# Tuning a nanobody against a molybdopterin synthase sulfur carrier

The target is the sulfur carrier subunit of molybdopterin synthase from Opitutae, a small protein that supplies sulfur for making the molybdenum cofactor. The site centres on a helix running from about D32 to K40, flanked by a strand (V22 to V24) and a loop that includes V50 to K52.

Target sequence: MQITFRYTSQLATAAGAAEEMVEVENGSSLVDLLRDLAAKHDTDFSKFVVDKDGNVAPTLVVAVNGSQVSFEELVSLDKDSEVMLITPMSGG

Starting nanobody: QVQLQESGGGLVQPGGSLRLSCAASGSIASFLSLGWYRQPPGKQREWVATISRSGVTMYADSVKGRFAISRDNAKNTVYLQMNDLKPEDTAVYYCNAFRPDGKSWGQGTQVTVSS

A model of the two together, with the target as the first chain:
Amino acid sequence: MQITFRYTSQLATAAGAAEEMVEVENGSSLVDLLRDLAAKHDTDFSKFVVDKDGNVAPTLVVAVNGSQVSFEELVSLDKDSEVMLITPMSGG
Amino acid sequence: QVQLQESGGGLVQPGGSLRLSCAASGSIASFLSLGWYRQPPGKQREWVATISRSGVTMYADSVKGRFAISRDNAKNTVYLQMNDLKPEDTAVYYCNAFRPDGKSWGQGTQVTVSS
């Protein structure tokens, strides 16, 4: 299945694109997809996506097909989906 | 320090197959993700495939259906099975490991697809 990742400001700059598409297996864990996505990119990107323990960064907001998801339980994707990654803006 | 060593590259005819291996100097259980990149002659390095700690895979569109990434945690090794090879797959293939403290790269293995 095809997943489209969409990025807001800081992530888009770090990724060098506002979105990207990847092919994944049905039933893939969203957390593992985010780890793979972080691994695909440089540290300037990955620091916003995963924390030092390898969990989803607590400041990252993730929406699947327009609905925000929580990582307190397993989130799996089973169809072509749009995943938006939203970082908080720094004050200043 | 984790060291990565690629092997399995070589010269192959179009339509042929190769399996690349990437041996890690330590346990890969702590890695968030492992992957393969390639650098074609005179071009920038490009992403090929990634596999997570739990075995979730991602592929570049150009290799979808032809390449398969896998891992063997007991051997601390990641594989890239390459089938239906094409001349445009000619490149130096690099193994990559992603950990919370950064990324590690191997030295690369040459794959040449030529008739």
């Amino acid at each position: 299945m095809q997943i489209t990742f969409r990025y807001t400001s800081q992530l888009a700059t770090a990724a060098g694109a506002a979105e990207e598409m990847v092919e994944v297996e049905n039933g893939s864990s969203l957390v593992d997809l985010l780890r793979d996505l972080a691994a695909k990119h440089d540290t300037d990107f990955s620091k916003f996506v995963v924390d030092k323990d390898g969990n989803v960064a607590p400041t990252l907001v993730v929406a699947v097909n327009g609905s925000q998801v929580s990582f307190e339980e397993l989130v799996s994707l089973d169809k072509d989906s749009e995943v938006m990654l939203i970082t908080p803006m720094s004050g200043g | 320090q984790v060291q990565l060593q690629e092997s399995g590259g070589g010269l192959v005819q179009p339509g042929g197959s190769l399996r690349l291996s990437c041996a890690a100097s330590g346990s890969i259980a702590s890695f968030l993700s492992l992957g393969w990149y390639r650098q074609p002659p005179g071009k920038q390095r490009e992403w090929v495939a990634t596999i997570s700690r739990s075995g979730v895979t991602m592929y570049a569109d150009s290799v979808k259906g032809r390449f398969a990434i896998s891992r063997d945690n007991a051997k601390n090794t990641v594989y890239l099975q390459m089938n239906d090879l094409k001349p445009e797959d000619t490149a130096v293939y690099y193994c990559n490991a992603f950990r919370p403290d950064g990324k590690s790269w191997g030295q690369g293995t040459q794959v040449t697809v030529s008739s």

All structures and binding outcomes here come from computation, not measurement. Residues are numbered sequentially along each chain, not by an antibody scheme. Each mutant is built on the running best and compared with it, beginning with the starting nanobody, which the model cannot place reliably on the target.

## CDR3 and the end of the helix

What happens when CDR3 takes R to Q at position 99 and K to R at position 103?

Prediction: A gain, and this mutant becomes the running best. It settles into a pose in which R103 lies against the target's A39 and hydrogen-bonds to the backbone of A38, A39 and H41. Q99 has no lasting contact. Arginine suits the exposed carbonyls at a helix end, but neither replacement can be credited alone.

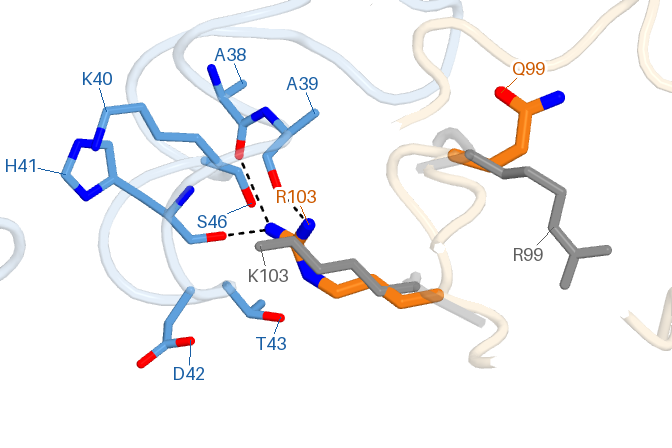
R99Q and K103R near target A38 to H41, with old side chains gray, new ones orange and target residues blue. Throughout, dashed lines are the polar contacts of just the one model drawn; a bond that most other predictions lack is treated as absent in the text.

How does CDR3 take F to L at position 98 together with P to N at position 100?

Prediction: The mutant falls far behind. F98 rested against the target's A38, A39, S46 and V50, and P100 against its D51 and K52. With both rings gone, no reliable pose remains, though either replacement could be responsible.

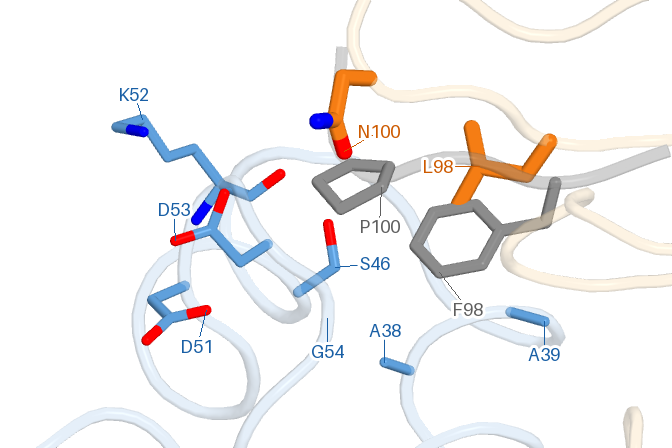
F98L and P100N laid onto the earlier pose, near target A38, A39, S46, D51 and K52.

## The three loops around the helix

What about S to D at position 33 in CDR1, with T to Q at position 50 in CDR2?

Prediction: A large loss. S33 hydrogen-bonded to the target's D36, which T50 also touched, and the pose is now uncertain. Aspartate may repel D36, or glutamine may crowd it.

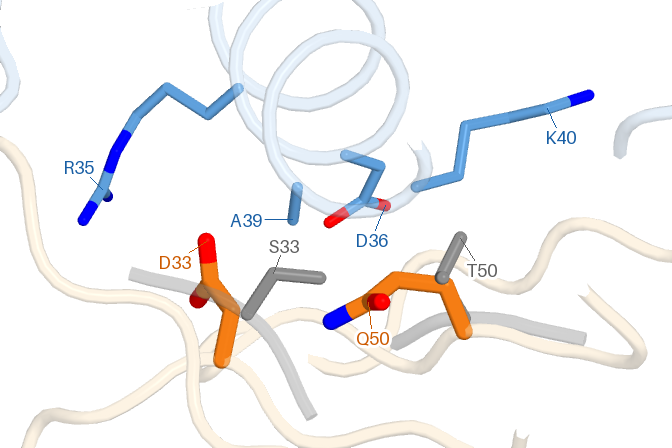
S33D and T50Q near target R35, D36, A39 and K40.

Does S in place of A at position 29, in CDR1, matter?

Prediction: The replacement is neutral and is not kept. Neither side chain steadily touches the target, so the added hydroxyl has no apparent partner there.

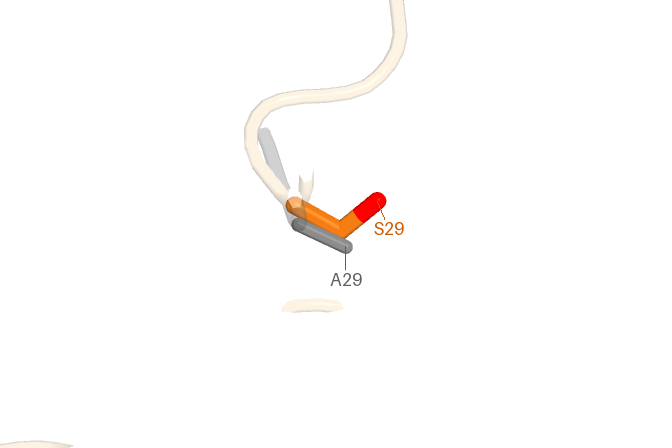
A29S, with no target residue close enough to draw.

What follows from F to V at position 98, alone?

Prediction: This mutant is far less likely to bind, by the model, and has no dependable pose. Valine is hydrophobic but probably too short to cover the target patch from A38 to V50.

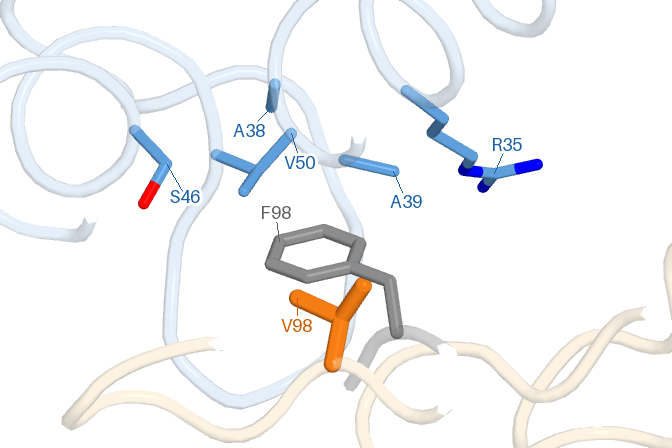
F98V near target A38, A39, S46 and V50.

How does S to M at position 52 in CDR2 fare?

Prediction: It is strongly deleterious. S52 sat against the target's D32, its backbone hydrogen-bonded to D36. The pose dissolves with methionine, suggesting little room for a long side chain so near the helix.

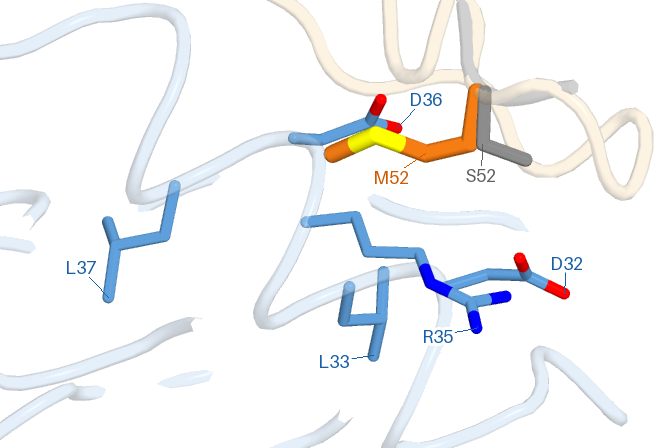
S52M laid onto the earlier pose, near target D32 and D36.

And next door, R to K at position 53?

Prediction: Little changes, and R53 stays. It lies close to the target's R35, a like charge. Lysine makes no steady contact, so escaping that neighbour seems to be worth little.

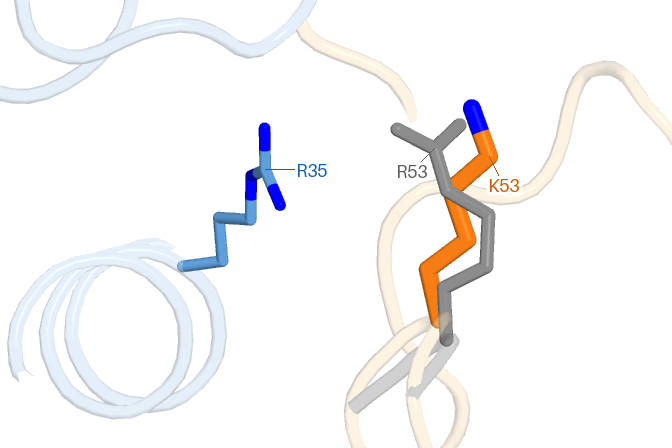
R53K near target R35.

What does P to R at position 100 do in CDR3?

Prediction: The mutant is predicted to bind worse. Proline leaned on the target's D51 and K52. Arginine could in principle pair with D51, but no convincing pose emerges, perhaps because proline also holds the loop in shape.

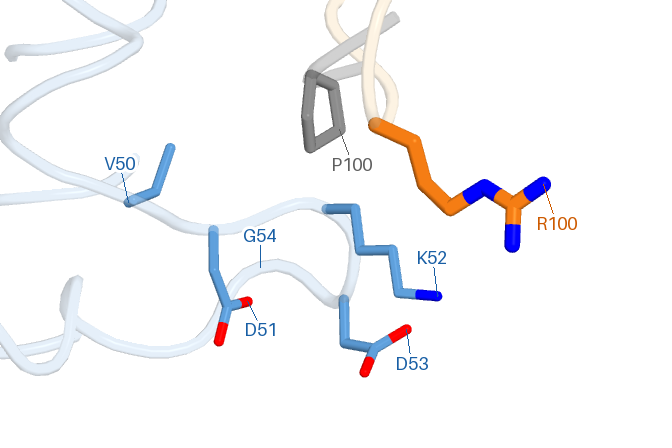
P100R near target V50 to G54.

Consider V to Y at position 56 in CDR2: what is the result?

Prediction: A large loss. Valine nestled against the target's D32 and L33. With tyrosine the model cannot place the binder reliably, possibly because the ring is too bulky.

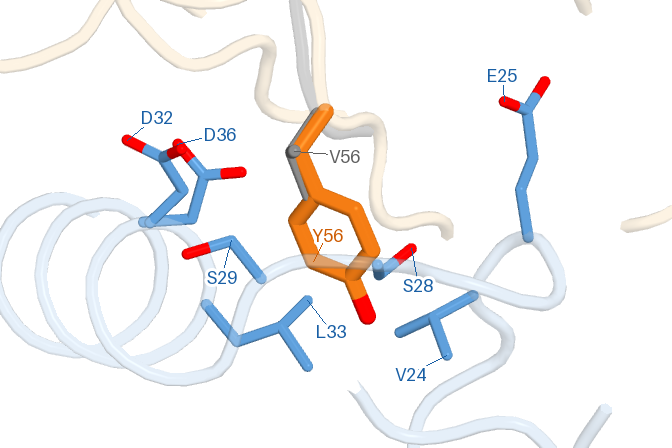
V56Y laid onto the earlier pose, near target D32, L33 and D36.

How does F to I at position 98 compare?

Prediction: It comes out far behind, without a settled pose. Isoleucine is larger than valine, yet its branched shape apparently cannot replace a flat ring against the target's A38 and A39.

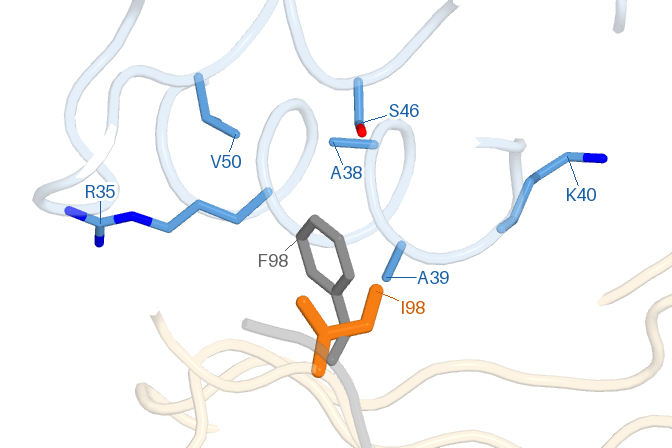
F98I laid onto the earlier pose, near target A38, A39, S46 and V50.

What about M to Y at position 58 in CDR2?

Prediction: Binding is predicted to be much worse. Methionine reached between strand and helix, touching the target's V22, L33, D36 and L37. The pose is lost with tyrosine, whose rigid ring may not follow this largely hydrophobic groove.

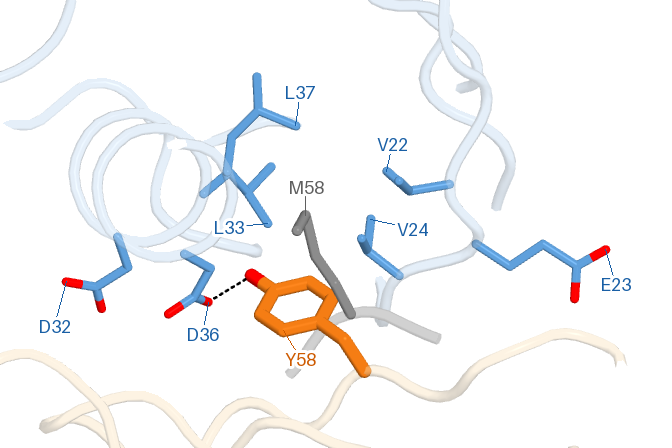
M58Y near target V22, L33, D36 and L37.

What does F to N at position 98 bring?

Prediction: A large loss, again with no trustworthy pose. Small, polar asparagine is probably a poor partner for the target's A38, A39 and V50.

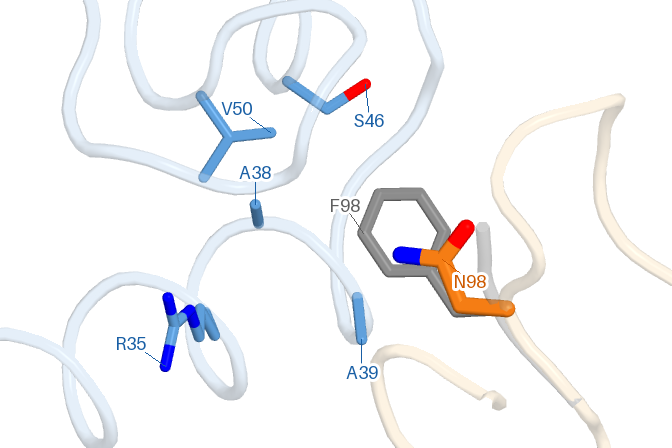
F98N laid onto the earlier pose, near target A38, A39, S46 and V50.

What if the charge is reversed, with R to E at position 53?

Prediction: The mutant is about level, and is not kept. E53 forms a salt bridge with the target's R35. Elsewhere, however, the binder's W47 leaves target V22, and its Y59 loses a backbone hydrogen bond to target E23. These changes may cancel, or the salt bridge may simply add little.

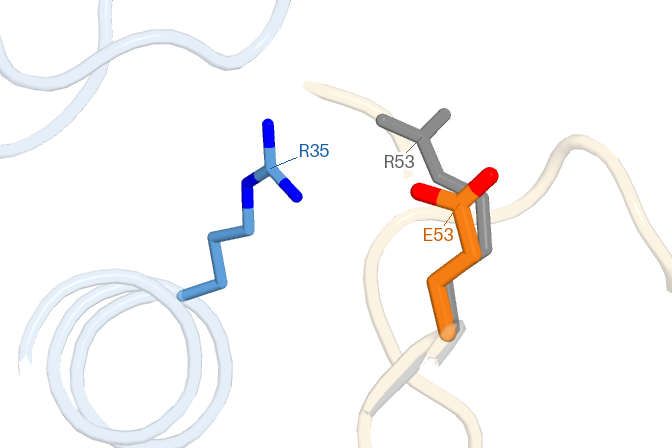
R53E near target R35.

How does CDR1 respond to S to K at position 33?

Prediction: The replacement is strongly deleterious. Serine's hydrogen bond to the target's D36 goes, along with any reliable pose. Although lysine complements D36 in charge, it is probably too long for the space.

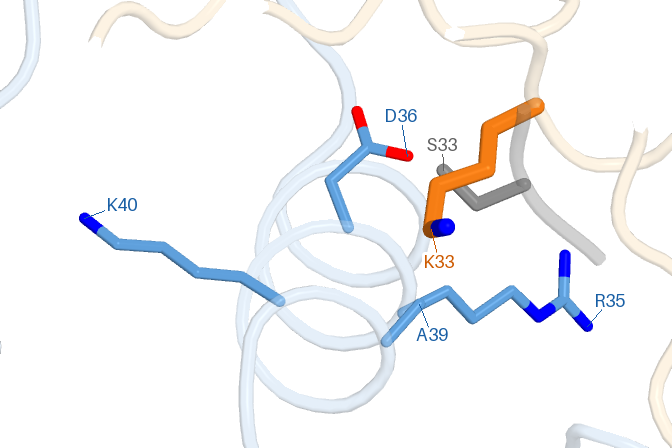
S33K near target R35, D36, A39 and K40.

## The strand edge and the helix face

What comes of Y to W at position 59 in CDR2?

Prediction: The mutant is predicted to bind better and becomes the running best. The backbone-to-backbone hydrogen bond with the target's E23 persists, and the larger ring now lies along E23, V24 and E25, which plausibly explains the gain. Elsewhere, the binder's L32 meets target V50, while its S33 and S52 gain hydrogen bonds to the target's R35 backbone and D32, respectively. Its R103 loses some contact with target A38 and A39.

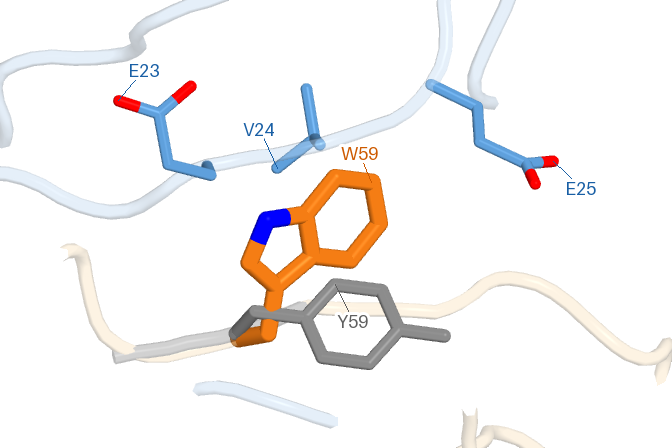
Y59W near target E23, V24 and E25.

And F to Y at position 98?

Prediction: Neither gain nor loss, so F98 stays. Tyrosine still covers the target's A38 and A39 and hydrogen-bonds to its S46. The binder's R103 regains its lost contacts, but its L32 leaves target R35 and V50, and its S33 lets go of the R35 backbone. Set beside the other replacements here, this suggests that the aromatic ring is what matters.

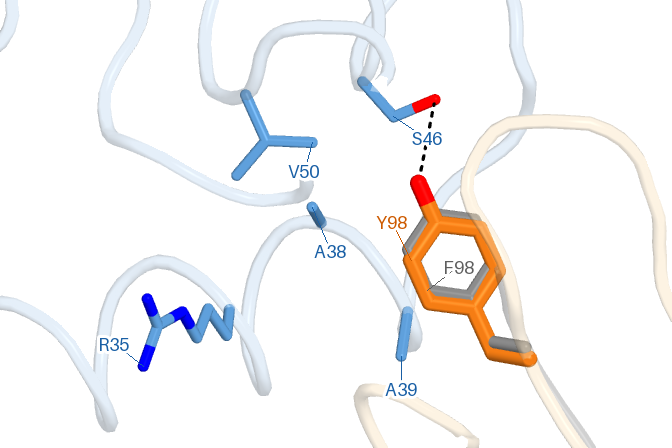
F98Y near target A38, A39 and S46.

What is the effect of S to A at position 33?

Prediction: This mutant comes out ahead and is kept. Serine hydrogen-bonded to the target's D36 and R35 backbone, whereas alanine only grazes R35, D36 and A39. The binder's P100 also loses touch with target V50. The contacts do not explain the gain, though burying a hydroxyl may have cost more than its bonds repaid.

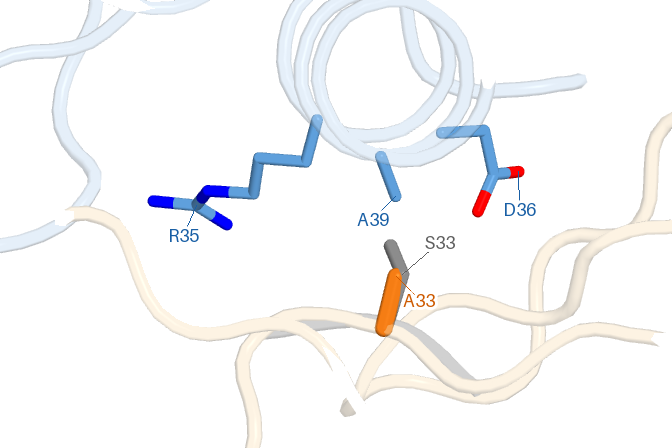
S33A near target R35, D36 and A39.

## The whole interface

The overall best design carries A33, W59, Q99 and R103. It is predicted to bind far better than the start, with moderate confidence in the modelled interface.

Final nanobody: QVQLQESGGGLVQPGGSLRLSCAASGSIASFLALGWYRQPPGKQREWVATISRSGVTMWADSVKGRFAISRDNAKNTVYLQMNDLKPEDTAVYYCNAFQPDGRSWGQGTQVTVSS

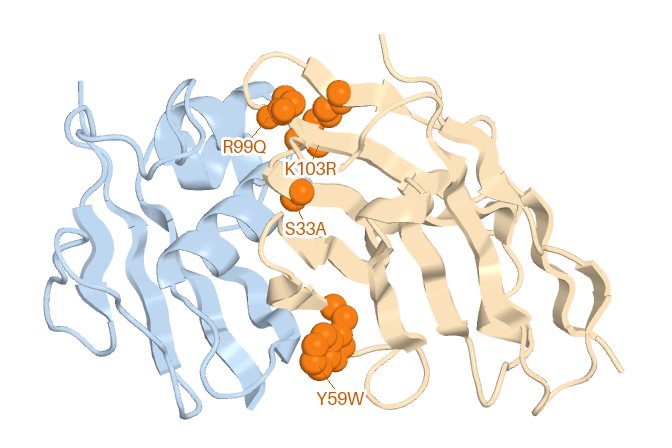
The final complex, with the target pale blue, the binder pale orange and side chains that differ from the start as orange spheres.

The predictions favor an aromatic ring at binder position 98 over the target's A38 and A39, with proline at 100 against its D51 and K52. Arginine at 103 caps the helix end, although it was tested only together with Q99. On the strand side, they favor tryptophan at 59 along the target's E23 to E25, and flexible methionine at 58 in the groove between its V22 and L37.

Facing the target's D32 and D36, the predictions favor compact side chains: alanine at binder position 33, serine at 52 and valine at 56. They disfavor long or bulky residues at those positions, tyrosine at 58, arginine at 100, and the non-aromatic residues tried at 98. The replacements at 29 and 53 make little predicted difference, even with a new salt bridge, so this site appears to reward close fit more than added polar contacts.